Researcher: The target is a DUF4031 domain-containing protein from Pseudomonadota: MAVYVDAAIWKWVGHRWCHLLADDTDELHRFAAQLGIKRSSYQGPPKTSAPHYDITGFERDRAVRLGAIECSREEIVAVFRRVRVPRGKMRR

The starting binder is a nanobody: QLQLVESGGGLVQAGGSMRLSCAASGSISNYPMGWHRQAPGKQRELVAAIYRGLTSYDDSVKGRFTISRDNTKNTVYLQMNSLKVEDTAVYYCARAEYPGSPMEYWGQGTQVTVSS

A model of the two together, with the target as the first chain:
Amino acid sequence: MAVYVDAAIWKWVGHRWCHLLADDTDELHRFAAQLGIKRSSYQGPPKTSAPHYDITGFERDRAVRLGAIECSREEIVAVFRRVRVPRGKMRR
Amino acid sequence: QLQLVESGGGLVQAGGSMRLSCAASGSISNYPMGWHRQAPGKQRELVAAIYRGLTSYDDSVKGRFTISRDNTKNTVYLQMNSLKVEDTAVYYCARAEYPGSPMEYWGQGTQVTVSS
Repeated sequence: MAVYVDAAIWKWVGHRWCHLLADDTDELHRFAAQLGIKRSSYQGPPKTSAPHYDITGFERDRAVRLGAIECSREEIVAVFRRVRVPRGKMRR
Repeated sequence: QLQLVESGGGLVQAGGSMRLSCAASGSISNYPMGWHRQAPGKQRELVAAIYRGLTSYDDSVKGRFTISRDNTKNTVYLQMNSLKVEDTAVYYCARAEYPGSPMEYWGQGTQVTVSS
């Protein structure tokens, strides 16, 4: 399966930020670990409906070198919709 | 409802040190956290922020202040060294939902007074 990133255009506290998603949640965690990102930073149910990590522009560049697919806004929205957990099935 | 409670403020002499603590009633591990301050007659300003161990500081406090957190205790700290009179303010702990989003939860604040 694949790992995806969008553009790192949102600025906060001196960093540019974007999202890291994957079709498979286990792959998401393994890929994030390769980037040096701690599991405690995971964004998922019940806080967010779609499993992802928020990553910096530097981490994005590394992700692309490791094989992450660069997505347009429309493409990343499609990934988000595909992987999100429906509200009625979100874990407590 | 998430509650944030600051402690550790008080009176300190210029050049001194002080550590502020912010106890959260829930998990903070995947949320941006920040310290803001408000001096009398001034707007509340961001002093320091932390997310995923990445930190940022206002230029006026770089090298003197350190933000940190202990996720197992749901606590955020602000270590303040080499304090100046201009650091006198009410210090607030805050949490945002995501990087770049507005701070949504605020503590009541703790007064820091730096005397010459």

Where do they meet?

Modeller: Every structure and outcome here is predicted rather than measured. Numbering is sequential along each chain, without an antibody scheme.

The target offers a hydrophobic patch of Trp10, Trp12, Val13 and Trp17, alongside polar Ser41, Gln43, Lys47, Asp54 and Glu59. The binder's CDR1 hydrogen-bonds to the polar part, CDR2 spans both parts, and CDR3 reaches the tryptophans and Lys47.

Researcher: With that design as the reference, what happens when the binder carries I50A/Y98G/P99I/M103L?

Modeller: Binding probably improves, and this becomes the reference. In CDR3, Ile99 loses proline's backbone hydrogen bond to target Trp10 but keeps contact with all three tryptophans and adds target Asp54. Gly98 gives up tyrosine's contacts with target Lys47 and Thr48, while Ala50 grazes the patch. Isoleucine may fill the aromatic surface better, though no substitution is isolated.

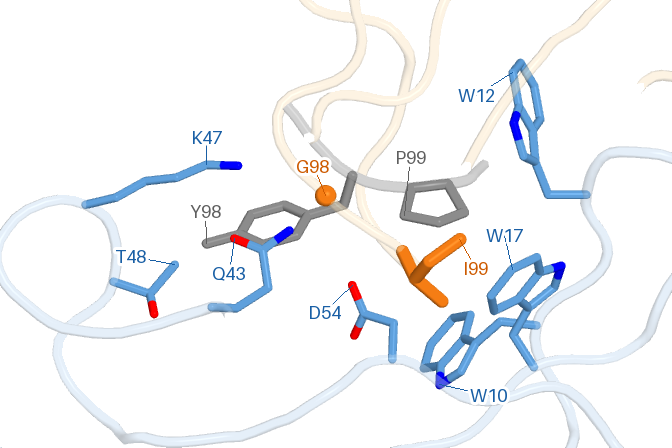
P99I and Y98G near the target's tryptophans, Lys47 and Asp54, with old side chains gray, new ones orange and target residues blue. Dashes in these pictures mark polar contacts in a single prediction; the description keeps to bonds found in a majority of the models.

Researcher: Is G53D an improvement on the reference?

Modeller: No, a predicted step backward. Neither residue at this CDR2 position holds a target contact. Neighbouring Leu54 loses touch with target Val13, possibly through a shift in the loop.

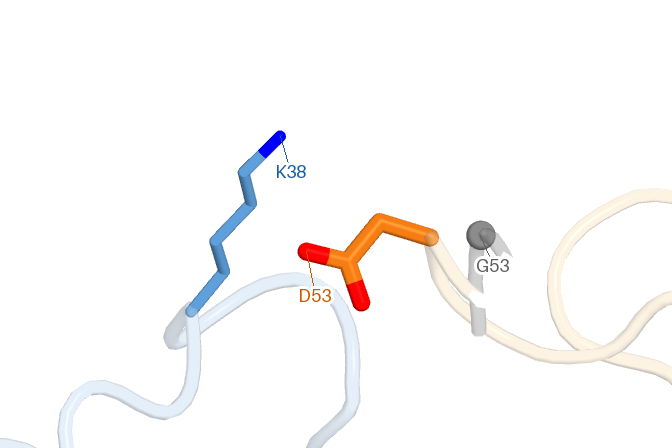
G53D with target Lys38.

Researcher: Would E104K make the binder better?

Modeller: Probably, yes, and it is carried forward. This CDR3 position makes no steady contact either way, but binder Ala50 gains a backbone hydrogen bond to target Trp12. The charge reversal presumably acts indirectly.

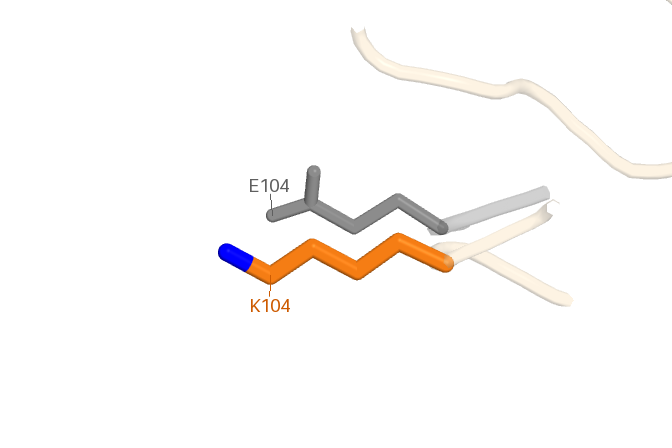
E104K, with no target residue close enough to draw.

Researcher: Does S29D/G34M/L54M strengthen, weaken or preserve binding?

Modeller: Weakens it, by this estimate. Met34 rests against target Trp12, but binder Leu46 and Ala50 lose their contacts with that ring, suggesting crowding. Met54 trades target Val13 for Thr56, and Asp29, like serine, only grazes target Lys47.

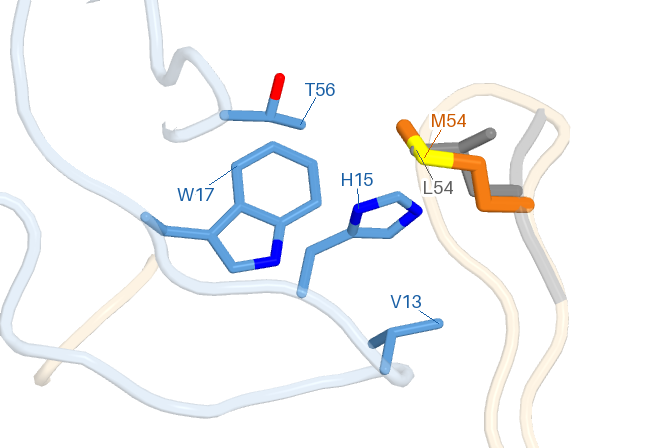
L54M with target Val13, His15, Trp17 and Thr56.

Researcher: Does N30V/A49Y/T55M improve affinity?

Modeller: No, predicted affinity drops sharply, and no reliable complex emerges. Valine cannot reproduce Asn30's side-chain hydrogen bonds to the target backbone at Ser41 and Tyr42. Tyrosine may also be too large where Ala49 meets target Trp12.

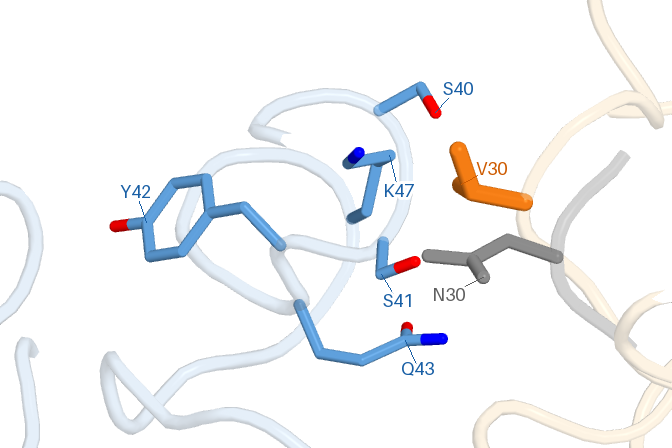
N30V with target Ser41, Tyr42, Gln43 and Lys47.

Researcher: What happens with L54Y/T55I/I99R/L103Y?

Modeller: Binding probably deteriorates greatly, and the binder cannot be placed with confidence. In the reference, Leu54, Ile99 and Leu103 all lie against the hydrophobic patch. Introducing a charge and two bulky rings there plausibly spoils the fit.

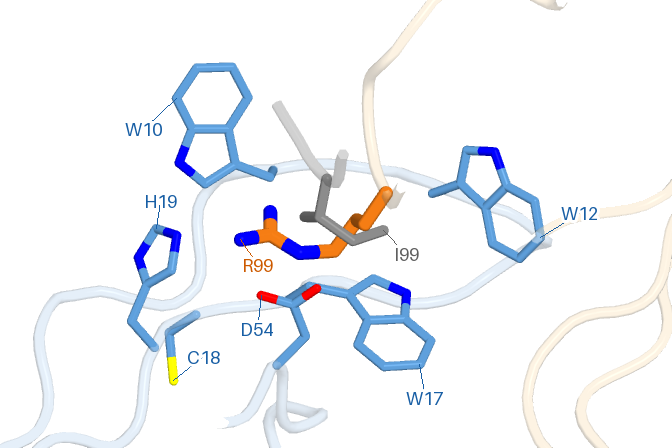
I99R with target Trp10, Trp12, Trp17 and Asp54.

Researcher: Is R52N/S56D/I99P an improvement?

Modeller: No, a large predicted step backward, with no dependable binding arrangement. The reference's Arg52 forms a salt bridge with target Glu59 and a hydrogen bond to the backbone of target Asp54. Short, neutral asparagine cannot make that bridge. Asp56 also brings charge beside target Val13, and Ile99 is gone, so the cause may be shared.

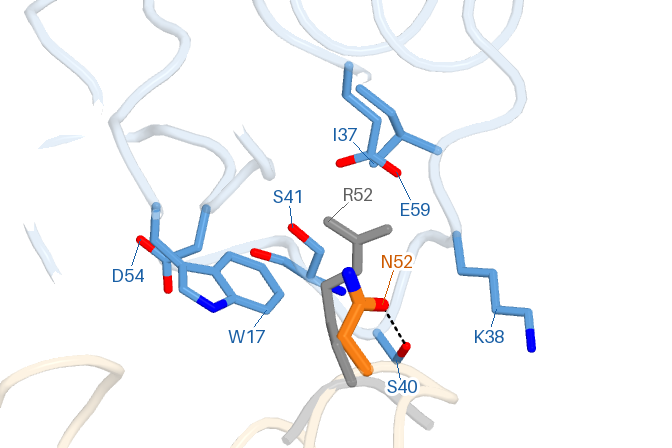
R52N with target Trp17, Ser41, Asp54 and Glu59.

Researcher: Would G53D make the binder better now that it carries Lys104?

Modeller: Probably not; it looks unchanged, and the reference stays. Asp53 again finds no lasting partner. Its earlier cost appears to depend on the surrounding sequence.

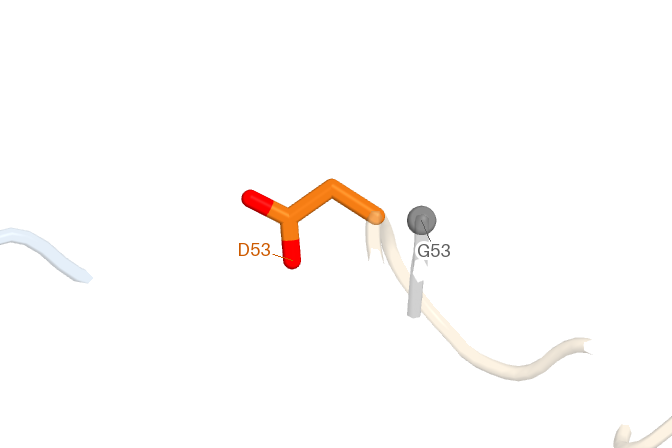
G53D, with no target residue within drawing range.

Researcher: What is your estimate for S56G?

Modeller: It weakens predicted binding. Ser56 in CDR2 sits against target Val13, which glycine hardly reaches, and Ala50's hydrogen bond to target Trp12 disappears. A small side chain may help steady this stretch.

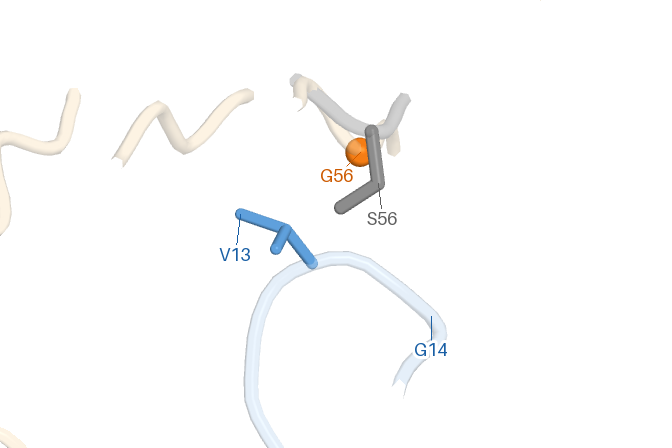
S56G with target Val13 and Gly14.

Researcher: Does I28V/M33L/G53D improve affinity?

Modeller: Yes, predicted affinity improves, making this the reference. In CDR1, Leu33 brushes target Trp12 just as methionine does, while binder positions 28 and 53 still have no steady target partner. The contacts do not explain the gain.

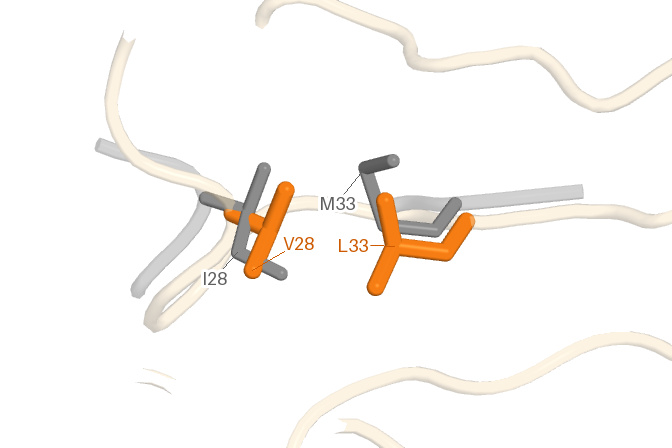
M33L and I28V, with no target residue near enough to show.

Researcher: What happens with S29N/N30Q/T55S/S56T?

Modeller: Binding probably deteriorates. Gln30 keeps its backbone hydrogen bonds to target Gln43 and Lys47 but loses asparagine's bonds to the Ser41 and Tyr42 backbone. Its extra carbon may misplace the amide. Thr56 still meets target Val13, while binder Leu46 leaves target Trp12.

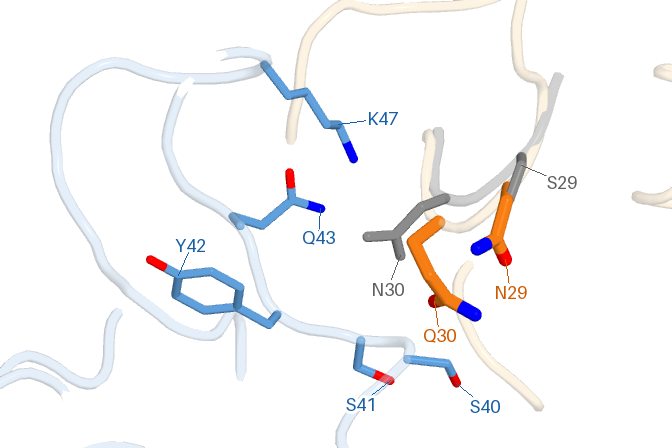
N30Q and S29N with target Ser40, Ser41, Tyr42 and Lys47.

Researcher: Is L33M/A50I/R52G/K104Y an improvement?

Modeller: No, it is predicted to be far worse, without a trustworthy docking position. Gly52 removes the side chain that pairs with target Glu59 and leans on target Trp17. The other substitutions replace residues acquired in improved variants, so the blame cannot be separated.

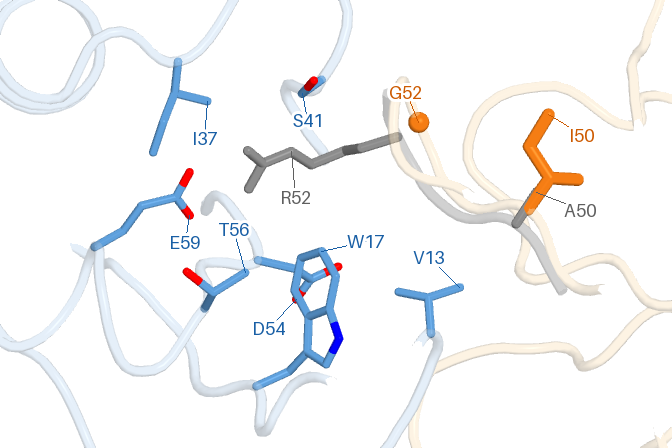
R52G and A50I laid onto the reference's pose, with target Val13, Trp17, Asp54 and Glu59.

Researcher: Would L33M/A50I/I99P make the binder better?

Modeller: Probably not; it looks much worse. Pro99 lacks isoleucine's contact with target Trp10, and binder positions 46, 50 and 103 all lose target Trp12. Arg52 is retained, which suggests that it cannot make up for poor coverage of the tryptophans.

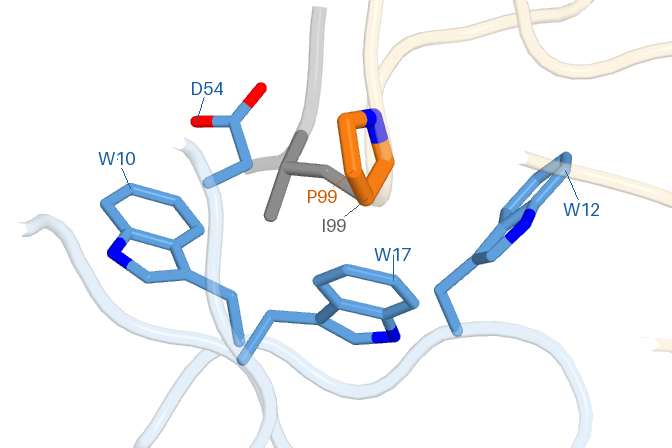
I99P with target Trp10, Trp12, Trp17 and Asp54.

Researcher: Does L54I/I99V/G100A strengthen, weaken or preserve binding?

Modeller: Weakens it, by this estimate. Ile54 keeps leucine's partners, but Val99 loses target Trp10 and Trp12. Although Ala100 picks up Trp10, valine, one carbon smaller than isoleucine, seems too short to span the rings.

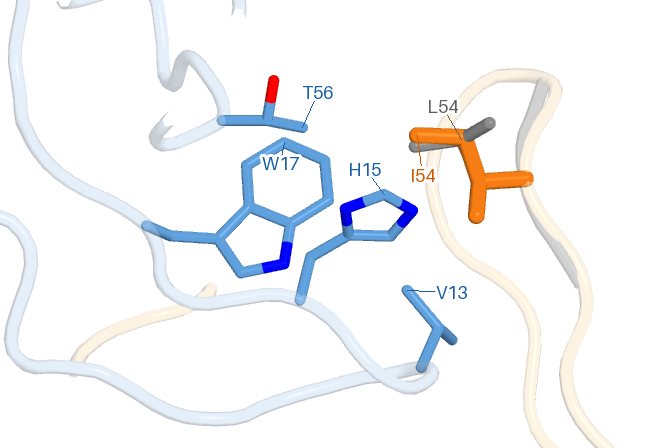
L54I with target Val13, His15 and Trp17.

Researcher: Does T55L improve affinity?

Modeller: No, predicted affinity is steady, so Thr55 stays. Both side chains merely skim target Val13, so extra hydrophobic surface probably has little to bury against.

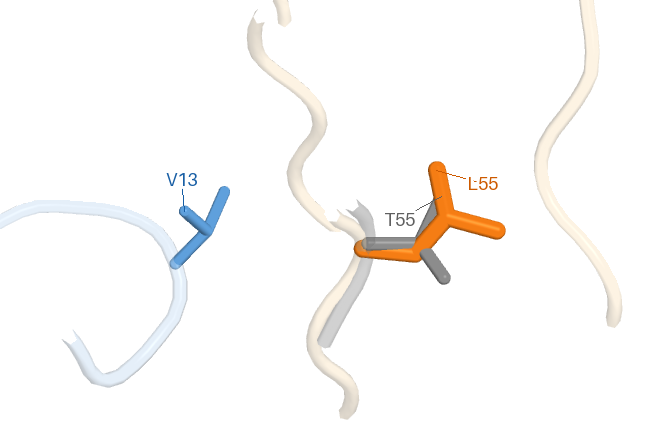
T55L with target Val13.

Researcher: What happens with N30Q/S56W/I99V?

Modeller: Binding probably deteriorates severely. Gln30 loses target Ser41, Val99 loses target Trp10 and Asp54, and bulky Trp56 gains no partner beyond target Val13. Binder Leu46 and Ala50 also let go of target Trp12, so losses on both sides of the site may add up.

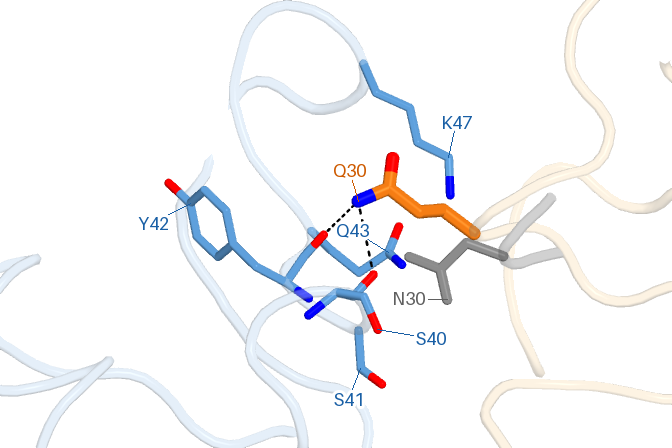
N30Q with target Ser41, Tyr42, Gln43 and Lys47.

Researcher: Is N30L/A50I/R52G an improvement?

Modeller: No, a predicted step backward. Leu30 lacks asparagine's side-chain hydrogen bonds, and Gly52 loses all of arginine's contacts. Ile50 keeps the backbone bond to target Trp12, so that bond does not require alanine. New backbone bonds from binder Ser29 and Ile99 to target Lys47 and His19, respectively, apparently fail to compensate.

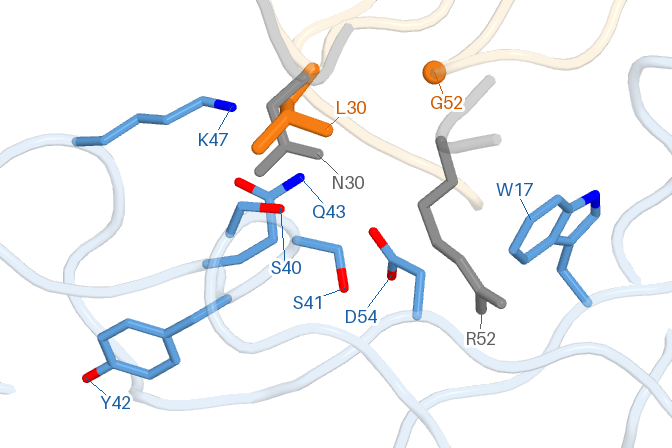
N30L and R52G with target Trp17, Ser41, Tyr42 and Asp54.

Researcher: Which design is best overall?

Modeller: The one carrying I28V/M33L/I50A/G53D/Y98G/P99I/M103L/E104K. It has a confidently modelled interface and is predicted to bind far better than the start: QLQLVESGGGLVQAGGSMRLSCAASGSVSNYPLGWHRQAPGKQRELVAAAYRDLTSYDDSVKGRFTISRDNTKNTVYLQMNSLKVEDTAVYYCARAEGIGSPLKYWGQGTQVTVSS

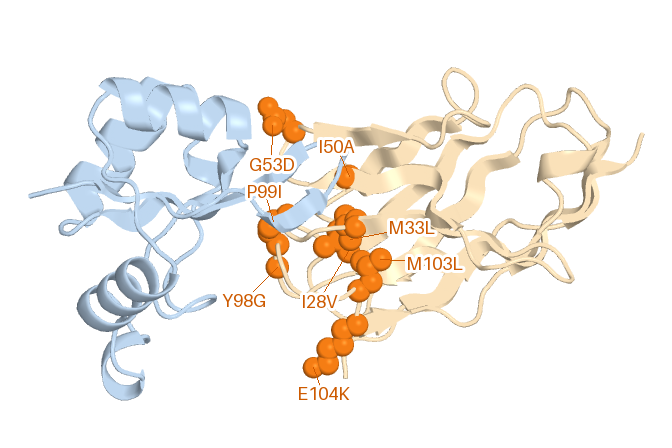
The final complex, with the target pale blue, the binder pale orange and side chains differing from the start as orange spheres.

Researcher: What does this target want from a binder?

Modeller: The predictions favor aliphatic side chains on its hydrophobic patch: Ile99 across the three tryptophans, Leu54 against target Val13, His15 and Trp17, and Leu46 and Leu103 on target Trp12. Small Ala49, Ala50 and Ser56 fit alongside.

On the polar side, they favor Asn30's short amide for bonding to the target backbone and Arg52's long, positive side chain for reaching target Glu59. Binder Tyr51 links both regions, touching target Trp12 and Trp17 and hydrogen-bonding to Gln43 and Asp54, though no variant tests it.

They disfavor shortening or charging position 99, replacing Asn30 or Arg52, stripping the side chain from position 56, and crowding target Trp12. Apart from S56G, those cautions are inferred from combined substitutions.